# Mutating an antibody Fv against an HPr family protein

The target was the HPr family phosphocarrier protein from Niallia circulans: MSIYSSSRDKEERTRLIFKEFRINKSTGFARAAVELVRVSCKFNSVISLGYHGKTVNLNSHDSPDTILKVMILEIESESPFLISVHGMDEQNALNDITFRLRKFS

The starting Fv, with VH and VL each numbered sequentially: VH: QVQLQETGGGLVQPGASMKLSCKASGFKLDHYFTYWVRQRPGQGLEWVAWINSMFNAIDYNDKVKGRATITRDTSSNTAYLQMSSLTSEDTAVYYCARGTSPMDYWGQGTTVTVSS VL: DIVLTQTPLTLPVSPGQRATISCRASQSVNDGVDDYLQWYQQKPGQPPKLLVYWASRLESGVPARFSGSGSGTDFTLTIHPVEPEDFATYFCQQQYTYPITFGGGTKLEIK

Computed backbone of the complex, before any changes:
């Protein structure tokens, strides 16, 4: 799902696109987190994961720390989490994330 | 256990403002999108606005942009929709709903009637 | 805006029969993987209730007699067999792109 933030005042308003994801099996989440962080680092867009009131920037400069932050969220099997993306390559980033996470859903 | 309760509807005069409330229980508003959707008498559903406070993000239907403000209060687990410059076109039942993607829970609605 | 056109506007059926409701989108609601098309049921005086999300995924607690199918621009909600409590209005909704839009509704009536 893609939902945008916009304003009629539109002086360089940031628009975010969002997609919901679920991980189907608990044993796959650690692998999903690693894959998610690795694919996110391929893009210049700001990519964030949101779950239960907390967010993690997925493409910061410290991938091992980022994977730990995602794991600490303790995302449950079949529980939805959100990925938000903003930047020049935002649609490519979201598409690649969607493709890479299919095998875990 | 998940519930949403809208309040603040009633009869208002054209040109007036309103503030609707959506009290959530059984879940935290900050975990989901909160949507406002309205339904004019005998008509279909129209999306009004959404807020997601995890991402500090909001959006509005162009029909209400500039005269609508969606907010939330984490301490009371309540979302709000304020609208100004009301016309008869704003007469509807206003629902709040939550979701991460689909609107999976809806409140019972509050009726706003803008007198002719 | 993505316009969602539902057919028929009114669908008379008898309990025990199959009901088939169509929703056609003016543009694809598929992102290359998922279709962002939902189905809701609404009874008079009540809010909408989610039945199906992402075209074919049944919401928890919804009876198995409801099913969704289709992709891209053409979607179908099927109820089989129709039960007395299923007489209501059904709406499709897309959330693929701004603005979020709903279909005009299909009223399922007793024949």
């Amino acid at each position: 799902m893609s939902i945008y933030s916009s304003s009629r005042d539109k002086e360089e308003r940031t628009r975010l696109i969002f997609k919901e994801f679920r991980i189907n099996k608990s044993t796959g989440f650690a692998r999903a987190a690693v894959e998610l962080v690795r694919v996110s680092c391929k893009f210049n867009s700001v990519i964030s994961l949101g779950y239960h009131g907390k967010t993690v920037n997925l493409n910061s400069h410290d991938s091992p720390d980022t994977i730990l932050k995602v794991m600490i969220l303790e995302i449950e099997s079949e529980s939805p989490f959100l990925i938000s993306v903003h930047g020049m390559d935002e649609q490519n980033a979201l598409n690649d994330i969607t493709f890479r996470l299919r095998k875990f859903s | 256990q998940v519930q949403l309760q809208e309040t603040g509807g009633g009869l208002v005069q054209p040109g007036a403002s309103m503030k609707l409330s959506c009290k959530a229980s059984g879940f935290k508003l900050d975990h989901y999108f909160t949507y406002w959707v309205r339904q004019r008498p005998g008509q279909g559903l129209e999306w009004v606005a959404w807020i997601n406070s995890m991402f500090n993000a909001i959006d509005y239907n162009d029909k209400v942009k500039g005269r609508a403000t969606i907010t939330r209060d984490t301490s009371s687990n309540t979302a709000y929709l304020q609208m100004s410059s009301l016309t008869s076109e704003d007469t509807a039942v206003y629902y709040c709903a939550r979701g991460t993607s689909p609107m999976d829970y809806w409140g019972q609605g509050t009726t706003v009637t803008v007198s002719s | 805006d993505i316009v969602l056109t539902q057919t028929p506007l009114t669908l008379p059926v008898s309990p025990g029969q199959r009901a088939t409701i169509s929703c056609r989108a003016s543009q694809s609601v598929n992102d290359g993987v998922d279709d962002y098309l939902q189905w809701y049921q609404q009874k008079p005086g009540q809010p909408p209730k989610l039945l199906v999300y992402w075209a074919s995924r049944l919401e928890s607690g919804v009876p198995a007699r409801f099913s969704g199918s289709g992709s891209g621009t053409d979607f179908t909600l099927t109820i089989h067999p129709v039960e007395p409590e299923d007489f209501a209005t059904y709406f499709c909704q897309q959330q693929y792109t701004y603005p979020i839009t709903f279909g005009g509704g299909t009223k399922l009536e007793i024949k």

All structures and binding effects described here were predicted by computation, not measured in a laboratory.

1. The first variant was VH p.Phe33Leu + VH p.Tyr35Leu. VH Phe33, in CDR-H1, lay against target Ile3, Phe18 and Leu82, while VH Tyr35 only grazed target Met1 and Ile3. This variant came out far behind the starting design in the prediction, and no reliable complex was modelled. Leucine is smaller than either aromatic residue and may have left this hydrophobic patch poorly filled, although the effects of the two mutations could not be separated.

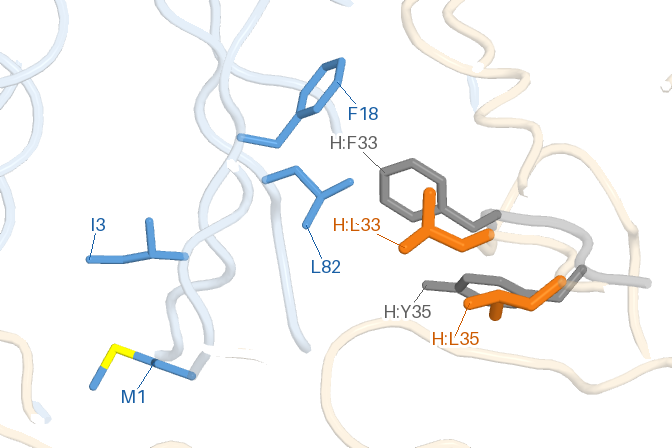
VH p.Phe33Leu + VH p.Tyr35Leu beside target Met1, Ile3, Phe18 and Leu82, with old side chains in gray, new ones in orange and target residues in blue. These views use one predicted model apiece and draw its polar contacts as dashes; the description keeps to bonds found in a majority of the models.

2. VH p.Phe55Leu replaced a CDR-H2 ring that covered target Phe18, Ser48, Gly50, Thr55, Leu82 and Ser84. The result was expected to be a weaker binder than the starting design. Leucine reached only Phe18 and Leu82, the pose shifted, and VH Thr100 lost its hydrogen bond to target Glu20. A broad, flat side chain probably suited this face of the target's strands better than a branched one.

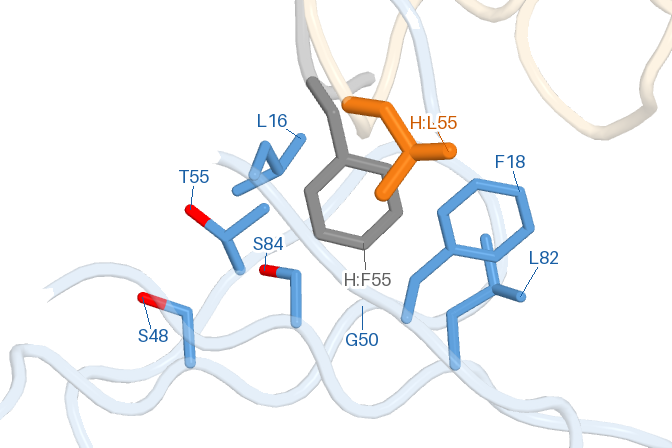
VH p.Phe55Leu with target Phe18, Ser48, Gly50, Thr55, Leu82 and Ser84.

3. In VH p.His31Trp + VL p.Val33Tyr, both CDR1 loops changed. VH His31 had rested on target His52 and hydrogen-bonded to its backbone, and VL Val33 had touched target Thr98. The pair came out ahead in the prediction and became the working design. VH Trp31 still lay on His52, without the hydrogen bond, while VL Tyr33 stretched along a target helix over Asn95, Thr98 and Arg102. Wider coverage by the larger rings may have outweighed that loss and the loss of a hydrogen bond from VL Tyr36 to target Lys19, but neither mutation was tested alone.

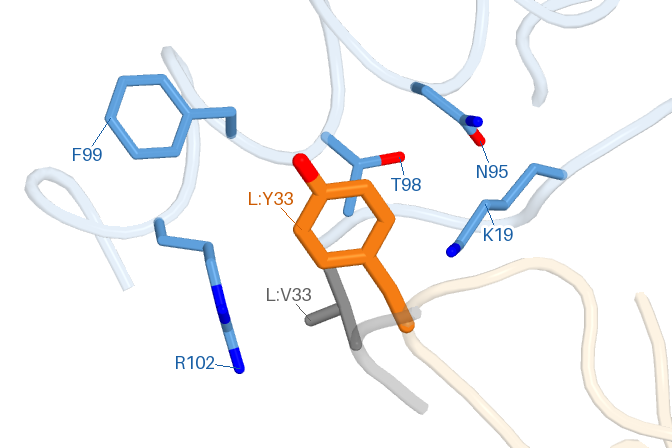
VL p.Val33Tyr with target Asn95, Thr98, Phe99 and Arg102.

4. VH p.Thr100Trp altered a CDR-H3 residue that hydrogen-bonded to target Glu20 and sat against Glu20, Pro80 and Leu82. A much weaker binder was expected, and the working design was kept. The variant could not be placed on the target with confidence, most likely because the bulky indole did not fit a space that had held a small threonine.

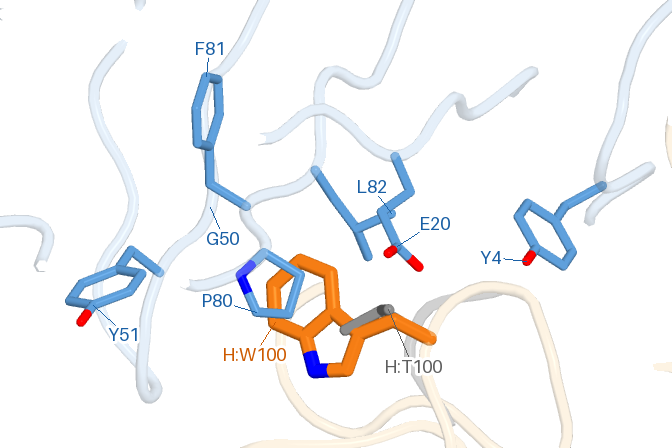
VH p.Thr100Trp with target Glu20, Pro80, Leu82 and nearby residues.

5. VH p.Ala57Ile enlarged a CDR-H2 residue that had only brushed target Tyr4, Ser5 and Ser6. In the prediction it fell behind the working design. Isoleucine packed against target Leu16 and Phe18, and VH Trp50 also reached Phe18, so the contacts did not explain the result. One possibility was that the loop accommodated a bulky, β-branched residue poorly.

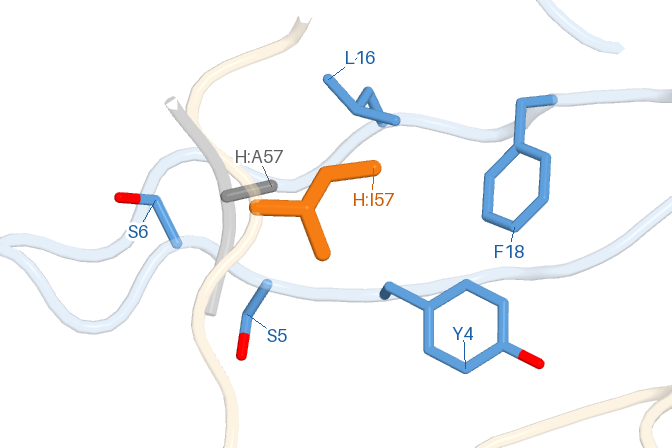
VH p.Ala57Ile with target Tyr4, Ser5, Ser6, Leu16 and Phe18.

6. VL p.Tyr53Trp changed a framework residue that was in marginal contact with target Arg22. This variant was expected to be a stronger binder and took over as the working design. Tryptophan packed against Arg22, suggesting that its larger ring closed a gap at the edge of the interface. An indole offers a good surface for both the aliphatic stem and the charged tip of arginine.

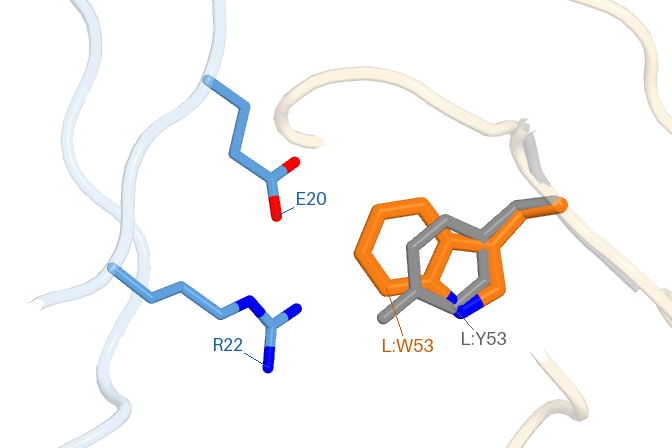
VL p.Tyr53Trp with target Glu20 and Arg22.

7. VH p.Thr100Val + VL p.Gln95Asn involved both CDR3 loops. VH Thr100 hydrogen-bonded to target Glu20 and touched Pro80, and VL Gln95 shared a backbone hydrogen bond with target Met1. The variant came out about level in the prediction, so neither mutation was adopted. VH Val100 gave up the hydrogen bond but packed against Glu20, Pro80 and Leu82, while VL Asn95 simply leaned on Met1. Added nonpolar contact may have balanced the lost polar bonds.

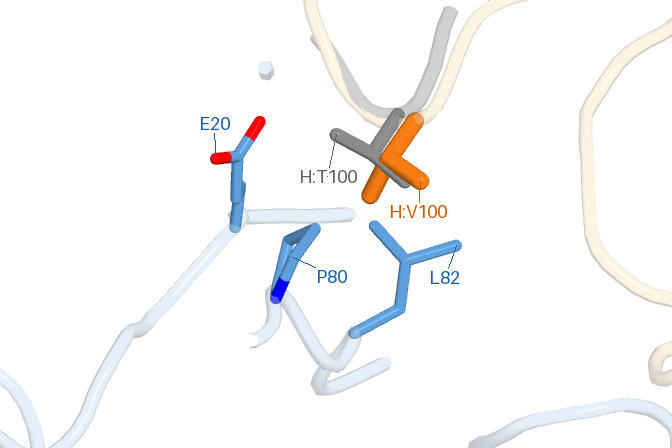
VH p.Thr100Val with target Glu20, Pro80 and Leu82.

8. The next variant was VH p.Trp31Phe + VH p.Ala57Val. VH Trp31 lay on target His52, and in the working design VH Ala57 touched target Tyr4. Together the mutations were expected to give a weaker binder, and they were discarded. VH Phe31 remained on His52, while VH Val57 contacted target Phe18 in place of Tyr4. The smaller ring could have contributed, but the outcome also echoed that of isoleucine at position 57.

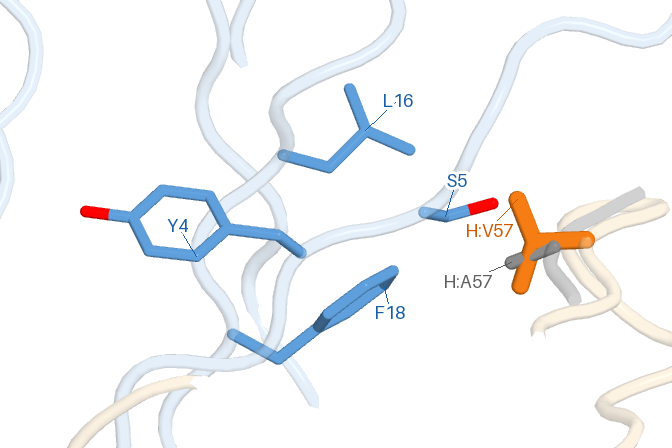
VH p.Ala57Val with target Tyr4, Ser5, Leu16 and Phe18.

9. VH p.Ala57Val + VH p.Ile58Lys changed neighbours in CDR-H2, where alanine touched target Tyr4 and isoleucine made a backbone hydrogen bond with target Ser5. The prediction put this variant behind the working design. VH Val57 met target Leu16, VH Lys58 found no lasting partner, and VH Trp50 traded target Tyr4 for Ile3. The loop's hold on the target's N-terminal segment seemed to have been disturbed, by either mutation or both.

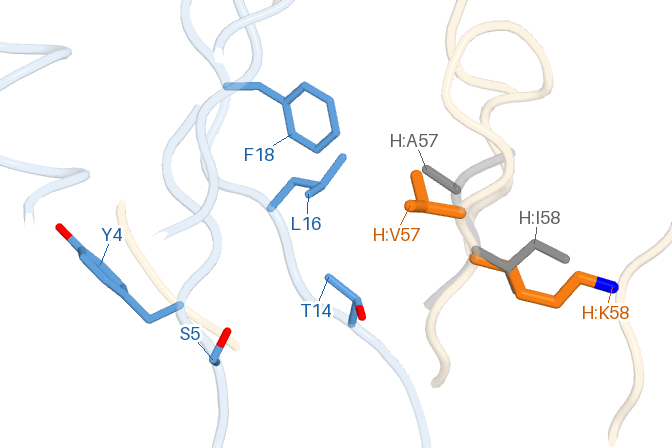
VH p.Ala57Val + VH p.Ile58Lys with target Tyr4, Ser5, Thr14, Leu16 and Phe18.

10. VH p.Thr100Val + VL p.Tyr36Phe removed a hydroxyl group from each chain. VH Thr100 hydrogen-bonded to target Glu20 and touched Pro80, while VL Tyr36, in CDR-L1, packed against target Met1 and Lys19. The variant came out ahead in the prediction and was carried forward as the working design. VH Val100 again added target Leu82 to its contacts, and VL Phe36 kept both partners. Elsewhere, VH Asp59 gained a salt bridge to target Arg15 and VH Trp31 a hydrogen bond to the target His52 backbone, although VH Ser101 lost its backbone bond to Glu20. The tyrosine hydroxyl had no longer been bonding to the target, so removing it may have eased burial. Because valine had been tried only in pairs, neither mutation could take sole credit.

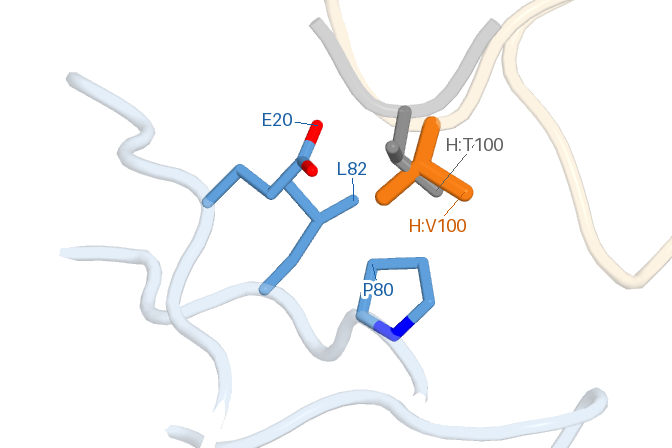
VH p.Thr100Val with target Glu20, Pro80 and Leu82.

11. VH p.Trp50Ile + VL p.Phe36Ile exchanged two rings for aliphatic side chains. VH Trp50, in CDR-H2, had contacted target Tyr4 and Phe18, and VL Phe36 had contacted target Met1 and Lys19. This variant was expected to be a far weaker binder than the working design. VH Ile50 made no consistent contact, VL Ile36 retained only Met1, and the salt bridge from VH Asp59 to target Arg15 disappeared. Isoleucine probably lacked the reach and flat surface of the rings it replaced.

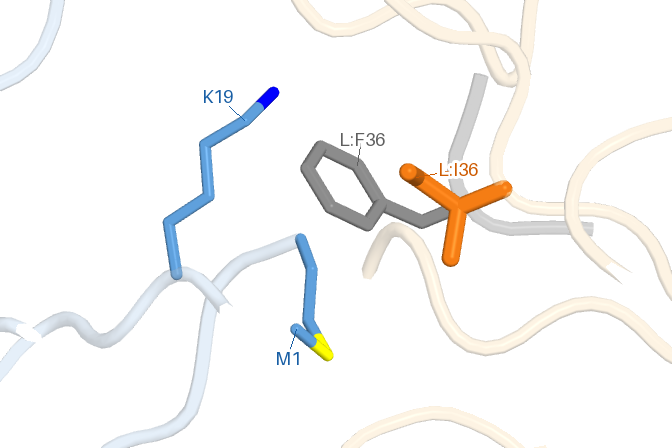
VL p.Phe36Ile with target Met1 and Lys19.

12. VH p.Asp30Asn + VH p.Ala57Val changed two residues with little contact: the CDR-H1 aspartate skimmed target Gly53, and the alanine now skimmed target Phe18. The pair came out behind in the prediction and was not kept. VH Asn30 remained peripheral and VH Val57 packed against Phe18, but VH Asp59 lost its salt bridge to target Arg15 and VL Gln95 its backbone bond to target Ser2. Enlarging position 57 may again have unsettled the surrounding interface, though the loss of charge at position 30 could not be excluded.

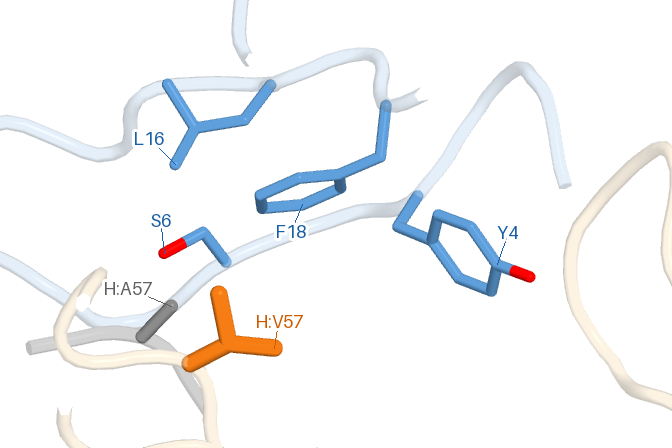
VH p.Ala57Val with target Tyr4, Ser6, Leu16 and Phe18.

13. VH p.Phe55Tyr + VH p.Ile58Val made two chemically modest changes in CDR-H2. VH Phe55 nestled among target Phe18, Ser48, Leu49, Gly50, Thr55, Leu82 and Ser84, whereas VH Ile58 hardly reached target Ser5. The prediction left the variant far behind the working design, with no dependable binding pose. The enclosed site may have had no room for a hydroxyl at the tip of the ring, but the valine could also have played a part.

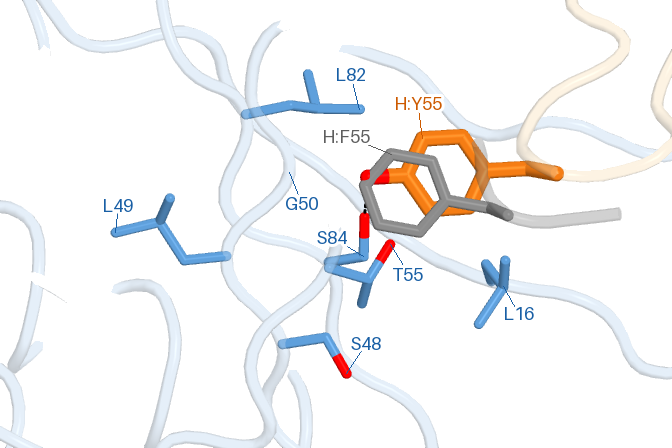
VH p.Phe55Tyr with target Ser48, Leu49, Gly50, Thr55, Leu82 and Ser84.

14. In VH p.Ile58Leu + VL p.Asp31Gly, the isoleucine had little contact beyond a slight one with target Ser5. The CDR-L1 aspartate formed a salt bridge with target Lys19 and a backbone hydrogen bond with target Asn95. A much weaker binder was expected, so the working design stood. VH Leu58 made a backbone hydrogen bond with target Ser7, but VL Gly31 only grazed target Gln91 and Asn95, and VL Phe36 came away from target Met1. Losing the charge pair and making the loop more flexible offered a plausible explanation, although the glycine was not tested alone.

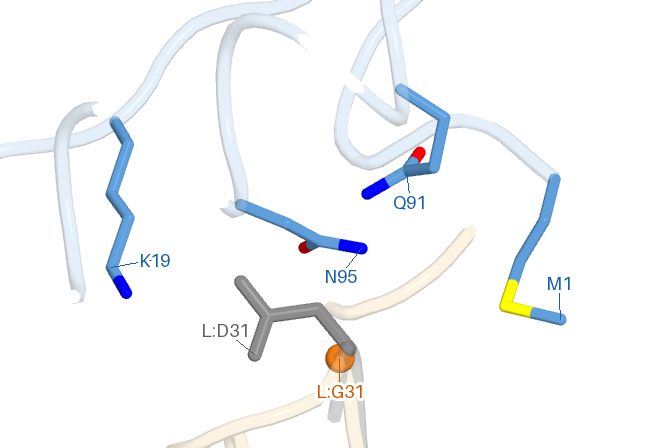
VL p.Asp31Gly with target Met1, Lys19, Gln91 and Asn95.

15. VH p.Phe33Leu + VL p.Phe36Ile replaced the VH ring on target Phe18 and Leu82 and the VL ring on target Met1 and Lys19. This variant finished far behind in the prediction and was set aside. VH Leu33 touched target Tyr4 instead, VL Ile36 scarcely reached target Ile3, and polar bonds to target Arg15, Glu20 and His52 were lost. Each mutation had appeared in an earlier large setback, which suggested, without isolating either, that these rings helped seat the Fv.

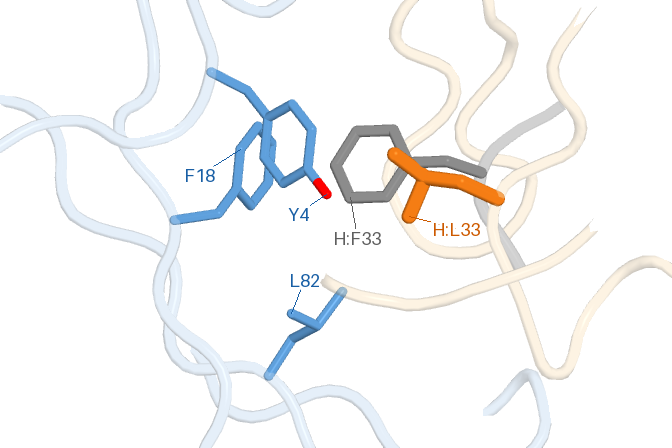
VH p.Phe33Leu with target Tyr4, Phe18 and Leu82.

The best design overall was variant 10, which was expected to be a far stronger binder than the starting Fv and had a confidently modelled interface. It carried VH p.His31Trp + VH p.Thr100Val + VL p.Val33Tyr + VL p.Tyr36Phe + VL p.Tyr53Trp.

Its sequences were: VH: QVQLQETGGGLVQPGASMKLSCKASGFKLDWYFTYWVRQRPGQGLEWVAWINSMFNAIDYNDKVKGRATITRDTSSNTAYLQMSSLTSEDTAVYYCARGVSPMDYWGQGTTVTVSS VL: DIVLTQTPLTLPVSPGQRATISCRASQSVNDGYDDFLQWYQQKPGQPPKLLVWWASRLESGVPARFSGSGSGTDFTLTIHPVEPEDFATYFCQQQYTYPITFGGGTKLEIK

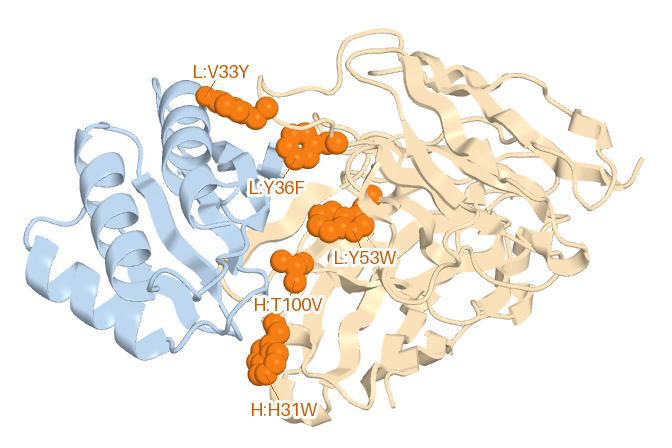
The whole final complex, with the target in pale blue, the Fv in pale orange and the side chains that differ from the start as orange spheres.

Against this target, the predictions favored an aromatic core: phenylalanine at VH 33 and VH 55 over target Phe18 and Leu82, tryptophan at VH 50 against target Tyr4 and Phe18, and phenylalanine at VL 36 against target Met1 and Lys19. At the rim they favored large rings, most clearly tryptophan at VL 53 on target Arg22 and, as a pair, VH Trp31 on target His52 with VL Tyr33 along the helix. VH 100 suited a compact residue, valine or threonine, beside target Glu20 and Pro80. Acidic residues complemented the target's positive charges, with VL Asp31 and Asp34 meeting Lys19, and VH Asp59 meeting Arg13 and Arg15.

The predictions disfavored aliphatic replacements for the core rings, tryptophan at VH 100, and β-branched residues in place of VH Ala57, even when these added contacts. Tyrosine at VH 55, glycine at VL 31 and substitutions at VH 58 also appeared best avoided, although that evidence came only from paired mutations.